A protein surface that mixes hydrophobic side chains with carboxylates poses a chemical problem: a binder gains by burying the former, but pays for stripping water from the latter. The site considered here was of this kind, a stretch of strands and loops on the ribosome maturation factor RimM from Calditrichota.

Target sequence: MAEIHHPEYIAIGKFVRTRGTRGHLLAVPYSELPDRFLSLSTVYVETPLGMHGFVIEEVQIRPQGSVIKLKGVDTREAAAELVPCELWVPREQQIALPEDTYFIHDLIGLSVYDVEQGYVGELVEVIQNTGNDVYVVQEGAREVLIPAVGEFIKEVNLSERKMVVRLIEGMREEDAD

The starting design was a minibinder of 74 residues that met the target with two helices.

Starting sequence: NFNPDGGNLTLAEARRILWEVLVEAAAQVEARFPRIIRELRAAGASERTIARSEAKYEASMAKMHRLIERFRPQ

This is the structural model for those sequences.
């Protein structure tokens, strides 16, 4: 049975079509409460790599659903890639977590710094595995893949929205070659 | 030193750990990708949307495989 299980997320609706040319999307909620999306600052979409978080810039309630603008989704073509993906949000259930274990939604958006080289980027995606997860950290077009283990992850400060890592030579792809 | 206190971790060991985690991550992403495509098709995704998901998958896998080769032990 090939099922992806997201115990810390719940699906709340679906992107059904693009709106306009500036990246707006029409989302239809699964709930009968038409204002569900107004209270959200972030939604998540499942990708081949795992859950990817999007910051919501704008929500407009309409009779057939909500028109949502996501940060960084700025063209009809980019928006079309999200149709017909489901929208997920963190499940609000309290789950006790072991030391140094974090919900993905708490990690998305963290500013990541290397102990020696400074700012690395923003954590935008977690590649979930049965073993160790991999954090995807992005600055512009550059990505760094960081194993979620103590050898690389030195500090996680959710209050300050900051993560400190220790990278090794070759992990950062500063240029094409 | 990368891990001077409680671990036996050297730079070589850090490279090995990175390699091992990426090998497993690539394998698990590959294993689940067909289900993600099936779900997109069942939801009515266009062939253009499917092709873009496939392209993102291939680009991500290529990046992981480059790093896997770069950090391969020996």
């Amino acid at each position: 049975m090939a099922e992806i299980h997201h115990p810390e997320y719940i699906a709340i609706g679906k992107f059904v079509r693009t709106r306009g040319t500036r990246g707006h999307l029409l989302a239809v909620p699964y709930s009968e409460l038409p204002d569900r999306f107004l209270s959200l600052s972030t939604v998540y979409v499942e990708t081949p790599l795992g859950m990817h978080g999007f910051v919501i810039e704008e929500v407009q309630i309409r009779p057939q659903g909500s028109v949502i603008k996501l940060k960084g989704v700025d063209t009809r073509e980019a928006a079309a890639e999200l149709v017909p993906c489901e929208l997920w949000v963190p499940r609000e259930q309290q789950i006790a977590l072991p030391e140094d274990t974090y919900f993905i939604h708490d990690l998305i958006g963290l500013s990541v710094y290397d102990v020696e080289q400074g700012y690395v980027g923003e954590l935008v995606e977690v590649i979930q595995n049965t073993g160790n997860d991999v954090y995807v950290v992005q600055e512009g077009a550059r990505e760094v893949l960081i194993p979620a283990v103590g050898e690389f992850i030195k500090e996680v400060n959710l209050s300050e929205r900051k993560m400190v890592v220790r990278l090794i030579e070759g992990m950062r792809e500063e240029d094409a070659d | 030193n990368f891990n001077p206190d409680g671990g036996n971790l050297t730079l070589a060991e850090a490279r090995r750990i990175l390699w091992e985690v990426l090998v497993e991550a690539a394998a698990q992403v590959e294993a689940r990708f067909p289900r993600i495509i099936r779900e997109l098709r069942a939801a009515g995704a266009s062939e253009r949307t499917i092709a873009r998901s496939e392209a993102k998958y291939e680009a991500s896998m290529a990046k992981m495989h480059r790093l896997i080769e770069r950090f391969r032990p020996q």

All structures were predicted, and every effect on binding was computed from the modelled interface rather than measured. Each variant was compared with its parent, the best design up to that point.

## Variant 1: L18V

L18, on the binder's first helix, lay against target P147, F152 and M171, and was shortened to valine. The L18V variant probably bound the target about as well as the parent, according to the prediction. Valine kept F152 and M171 but no longer reached P147, which suggested that this contact was dispensable. The starting design remained the parent.

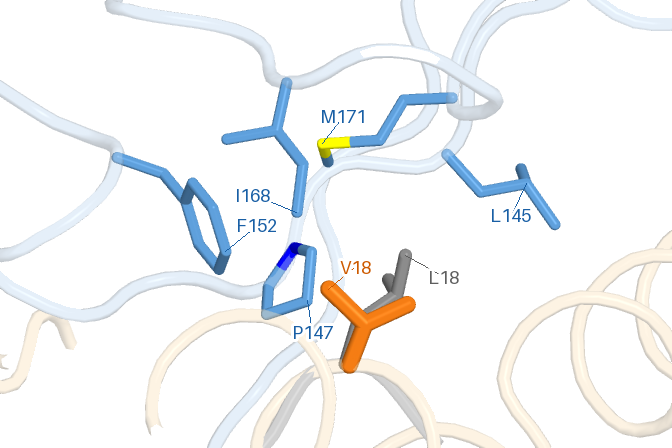
L18V, with the old side chain in gray, the new one in orange, and target L145, P147, F152, I168 and M171 in blue. The close-ups each come from a single predicted structure, whose polar contacts are dashed; the text goes by what most predictions agree on, which may be fewer bonds.

## Variant 2: I17L/L18Y

Two neighbours were replaced together: binder I17, which touched target E151, and L18, with its contacts to P147, F152 and M171. In silico, I17L/L18Y was expected to raise affinity for the target, and it became the parent.

L17 reached target V149 and F152 as well as E151. Y18 kept the hydrophobic partners of the old leucine and added a hydrogen bond to the backbone of target L145. Fuller coverage of this hydrophobic patch was a plausible reason, although neither replacement could be credited alone.

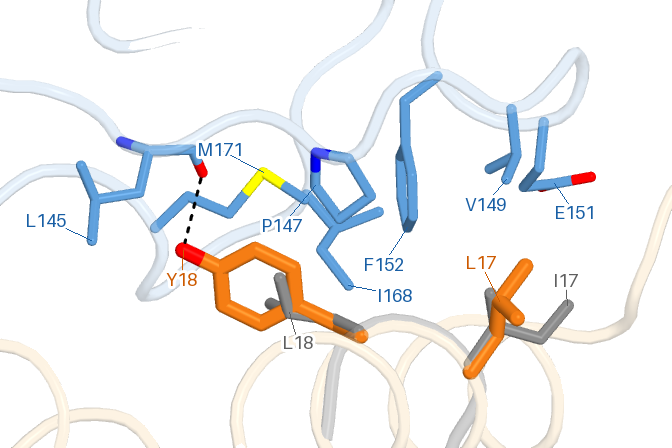
I17L/L18Y among target L145, P147, V149, E151, F152 and M171.

## Variant 3: K63L

On the second helix, binder K63 formed a salt bridge with target E143, hydrogen-bonded to its backbone and touched E173. As I read the prediction, K63L was a gain for binding, and it was carried forward.

Leucine gave up the polar bonds, stayed against both glutamates and added target L145. Elsewhere, salt bridges appeared from binder K56 to target E143 and from binder R70 to target E173. The likely lesson was that a charged residue can be traded for hydrophobic contact when others take over its ion pairing.

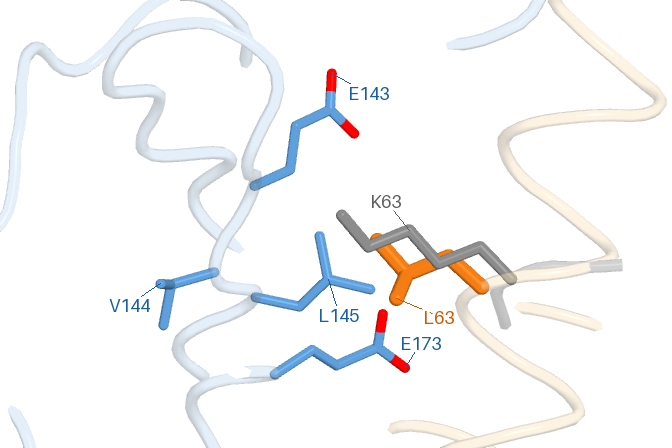
K63L beside target E143, V144, L145 and E173.

## Variant 4: T49V

Binder T49, on the second helix, touched target E81 and hydrogen-bonded to the backbone of A80, E81 and V83. The T49V variant was predicted to bind about equally well, and the parent was retained. Valine, similar in shape but lacking the hydroxyl, lost those bonds and rested against E81 and V83. The bonds apparently offered little over what water could supply.

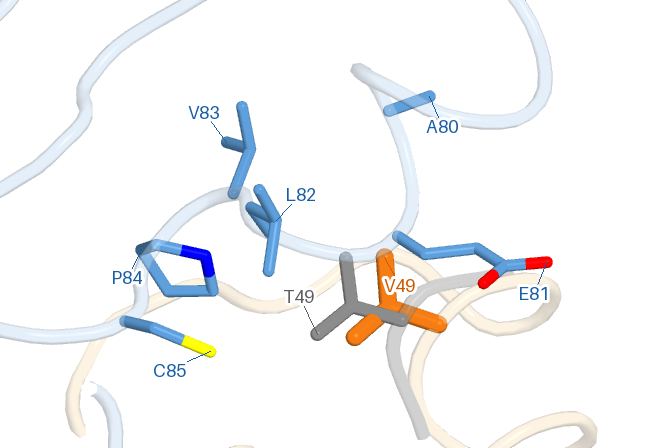
T49V beside the target segment from A80 to C85.

## Variant 5: L17P

Binder L17, in contact with target E151 and F152, was replaced by proline. In silico, L17P lowered the expected affinity sharply, and it was dropped. P17 made no lasting contact with the target, and the binder adopted a different pose. Proline lacks the amide hydrogen that helical bonding requires, so distortion of the first helix may have compounded the loss of the leucine's contacts.

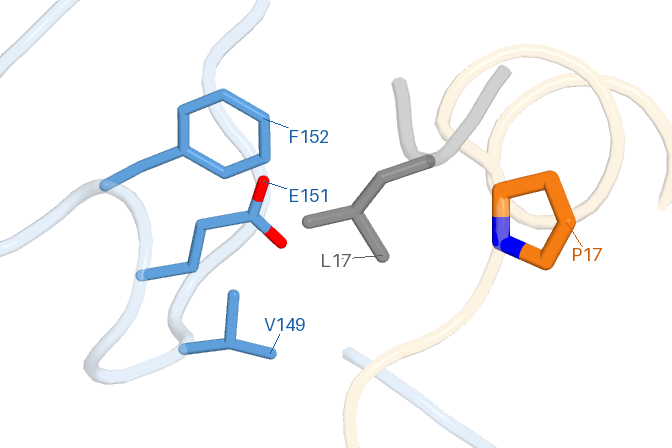
L17P near target V149, E151 and F152.

## Variant 6: A14V/R66Y

Binder A14, on the first helix, touched target E151, while R66, on the second, formed a salt bridge with target E173. To my reading of the model, A14V/R66Y was a large loss for binding, and neither replacement was kept.

V14 met target F152 and I168, but Y66 found no stable partner. The pose shifted, and binder L22, V29 and R32 each lost a contact. Crowding by the branched valine, the missing salt bridge, or both could have been responsible.

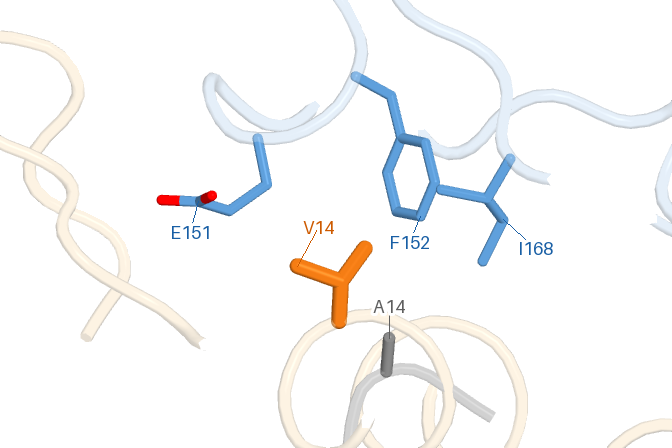
A14V with target E151, F152 and I168.

## Variant 7: S60R

Binder S60, a small residue on the second helix, touched target L49. By the computed result, the S60R variant probably bound the target better, and it became the parent.

Arginine formed salt bridges with target E125 and E143 and lay against I127 and V136. The binder moved, giving up some contacts but also taking its E39 away from the like charge of target E46. Arginine seemed to suit these strands because it offers both a long aliphatic stem for hydrophobic side chains and a positive tip for carboxylates.

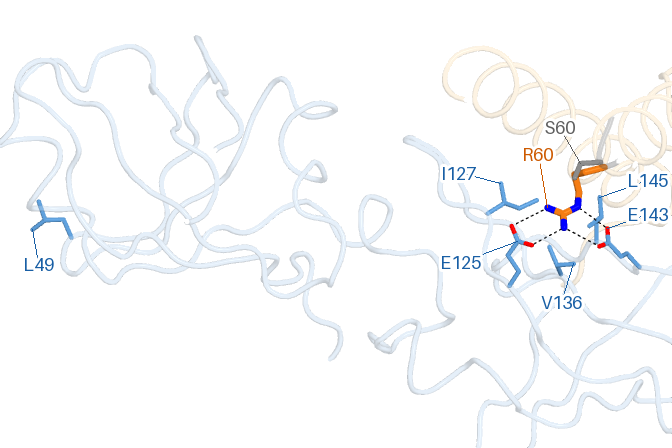
S60R with target L49, E125, I127, V136 and E143.

## Variant 8: Y18W

Binder Y18, bonded to the backbone of target L145 and set against P147, F152 and M171, was enlarged to tryptophan. In silico, Y18W was expected to lower affinity greatly, so tyrosine stayed.

Tryptophan kept all of those contacts and added target I168 and G170. However, the pose shifted, and L63, L67 and R70 on the binder's second helix each lost an interaction. The larger ring probably made room for itself at that helix's expense, so local gains were a poor guide to the whole interface.

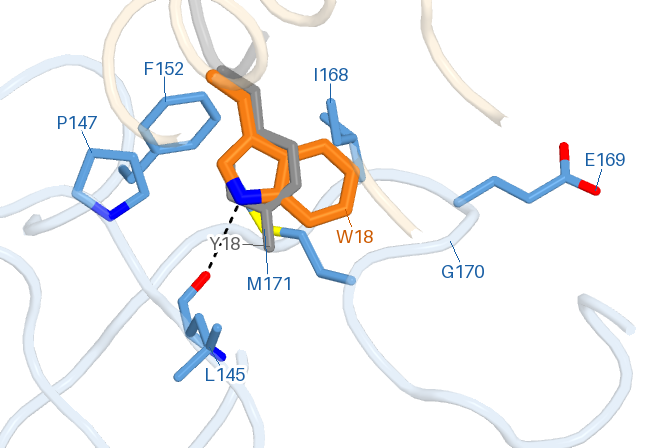
Y18W among target L145, P147, F152, I168, G170 and M171.

## Variant 9: R60H

Binder R60 bridged target E125 and E143 while covering I127 and V136. As I saw it, R60H was a predicted loss for binding, and arginine was retained. Histidine made only a hydrogen bond to E143, and the binder shifted. Being shorter and mostly uncharged at neutral pH, it presumably could neither span the two glutamates nor offset their charge.

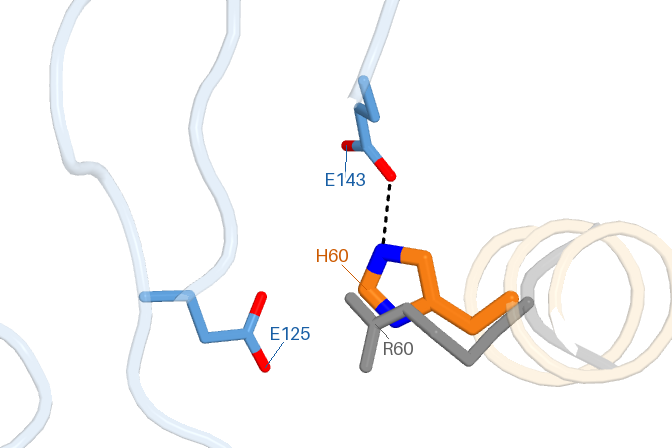
R60H with target E125 and E143, the old binder laid onto the new pose.

## Variant 10: F33I

Binder F33, on the first helix, had touched target P48 in the starting design but had no consistent contact in the parent. The F33I variant probably bound about equally well in the model, and it was not adopted. Isoleucine also stayed clear of the target, which fitted the neutral result, although binder R60 lost its contact with target I127.

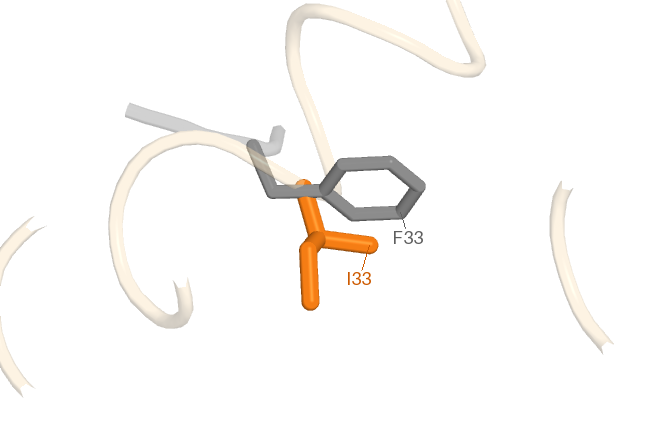
F33I, with no target residue close enough to be drawn.

## Variant 11: L67W

Binder L67, on the second helix, rested on target L145. In silico, L67W lowered the predicted affinity, and the parent stood.

Tryptophan left L145 for target M171 and E173, and hydrogen-bonded to the M171 backbone. The pose shifted, with new contacts for binder Y18 and L22. These contacts did not explain the loss by themselves, though the bulky ring may have forced a less favourable fit.

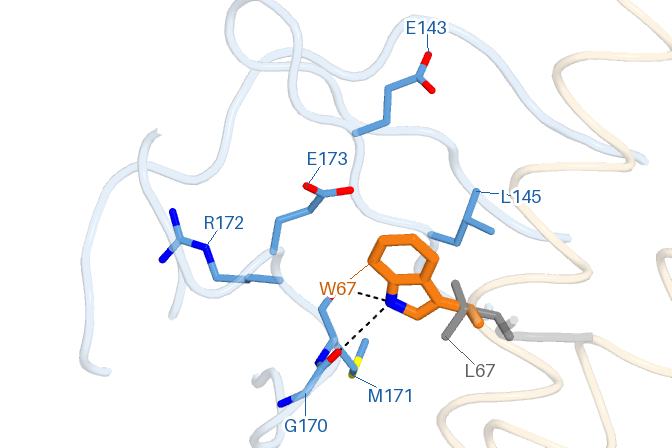
L67W with target L145, G170, M171 and E173.

## Variant 12: Y18F

Y18F removed the hydroxyl from binder Y18, which bonded to the backbone of target L145 and contacted P147, F152 and M171. The way I saw the prediction, this was a non-event for binding, and the parent kept tyrosine. Phenylalanine lost the hydrogen bond but held the same hydrophobic partners. This implied that the bond contributed little and was unlikely to explain the earlier gain from I17L/L18Y.

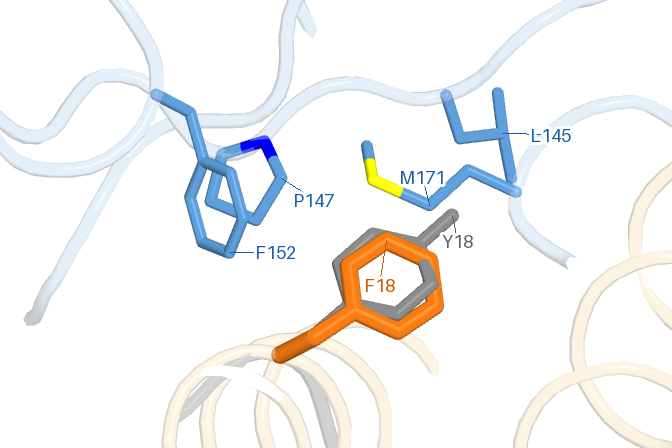
Y18F with target L145, P147, F152 and M171, the old binder laid onto the new pose.

## Variant 13: A25T

Binder A25, on the first helix, only grazed target N129 and V134. The A25T variant was computed to bind about as well as the parent, and it was set aside. Threonine contacted target I127 and V134 and hydrogen-bonded to N129, but packing was lost between binder Q28 and target T130, and between binder L67 and target L145. The gains and losses may have cancelled.

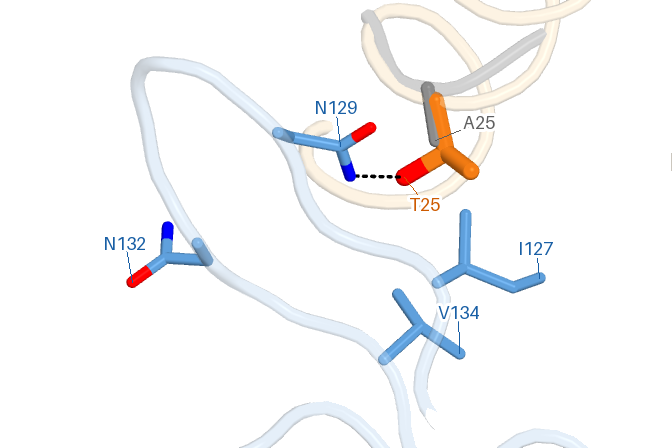
A25T with target I127, N129, N132 and V134, the old binder laid onto the new pose.

## Variant 14: N8Q

Binder N8, in the loop before the first helix, made only glancing contact with target E151. In silico, N8Q was not expected to alter affinity appreciably, and the parent was unchanged. Glutamine likewise just brushed E151, so extra length seemed to offer nothing at this peripheral position.

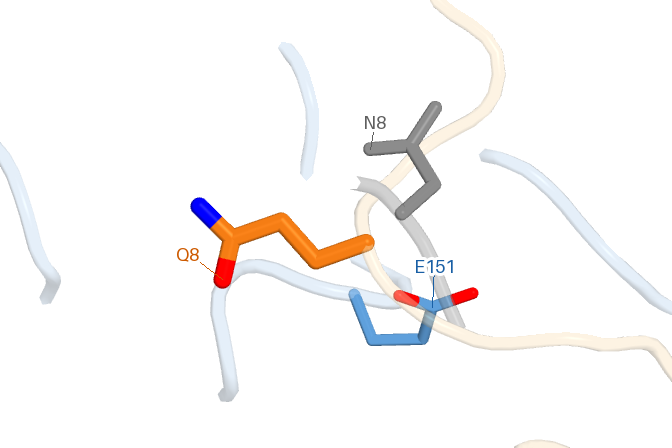
N8Q near target E151, the old binder laid onto the new pose.

## Variant 15: V21Y/R60L

Binder V21, on the first helix, sat against target N132 and P147, while R60 paired with target E125 and E143 and touched I127 and V136. In my view, V21Y/R60L was a modelled loss for binding, and it was not carried forward.

In a shifted pose, Y21 kept the valine's partners, added V149 and hydrogen-bonded to N132. L60 touched I127 and L145 but could form no salt bridges. Loss of that charge would agree with the R60H result, although the tyrosine's share could not be separated.

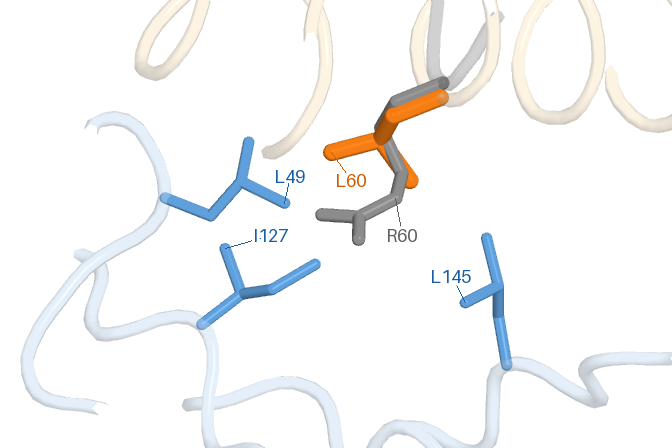
R60L with target L49, I127 and L145, the old binder laid onto the new pose.

## The resulting design

The best design carried I17L/L18Y/S60R/K63L. It ranked far above the start in predicted binding, and its interface was modelled with confidence.

Final sequence: NFNPDGGNLTLAEARRLYWEVLVEAAAQVEARFPRIIRELRAAGASERTIARSEAKYEARMALMHRLIERFRPQ

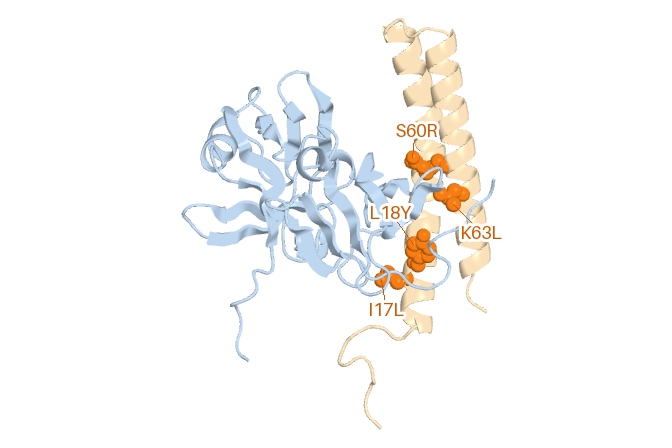
The whole final complex, with the target in pale blue, the binder in pale orange and the side chains that differ from the start as orange spheres.

On the binder's first helix, the predictions favoured hydrophobic side chains of moderate size over target P147, F152 and M171: leucine at 17 together with tyrosine or phenylalanine at 18, with valine retained at 21. On the second helix, they favoured leucines at 63 and 67 against target L145, and a long, positive arginine at 60 to reach target E125 and E143. Binder K56, R66 and R70 supplied further salt bridges, while the replacements tried at 8, 25, 33 and 49 mattered little.

The predictions argued against proline at 17, tryptophan at 18 or 67, histidine at 60, and the pairs A14V/R66Y and V21Y/R60L. Overall, they favoured intact helices that covered the target's hydrophobic residues without crowding them, with positive charges placed to meet the surrounding glutamates.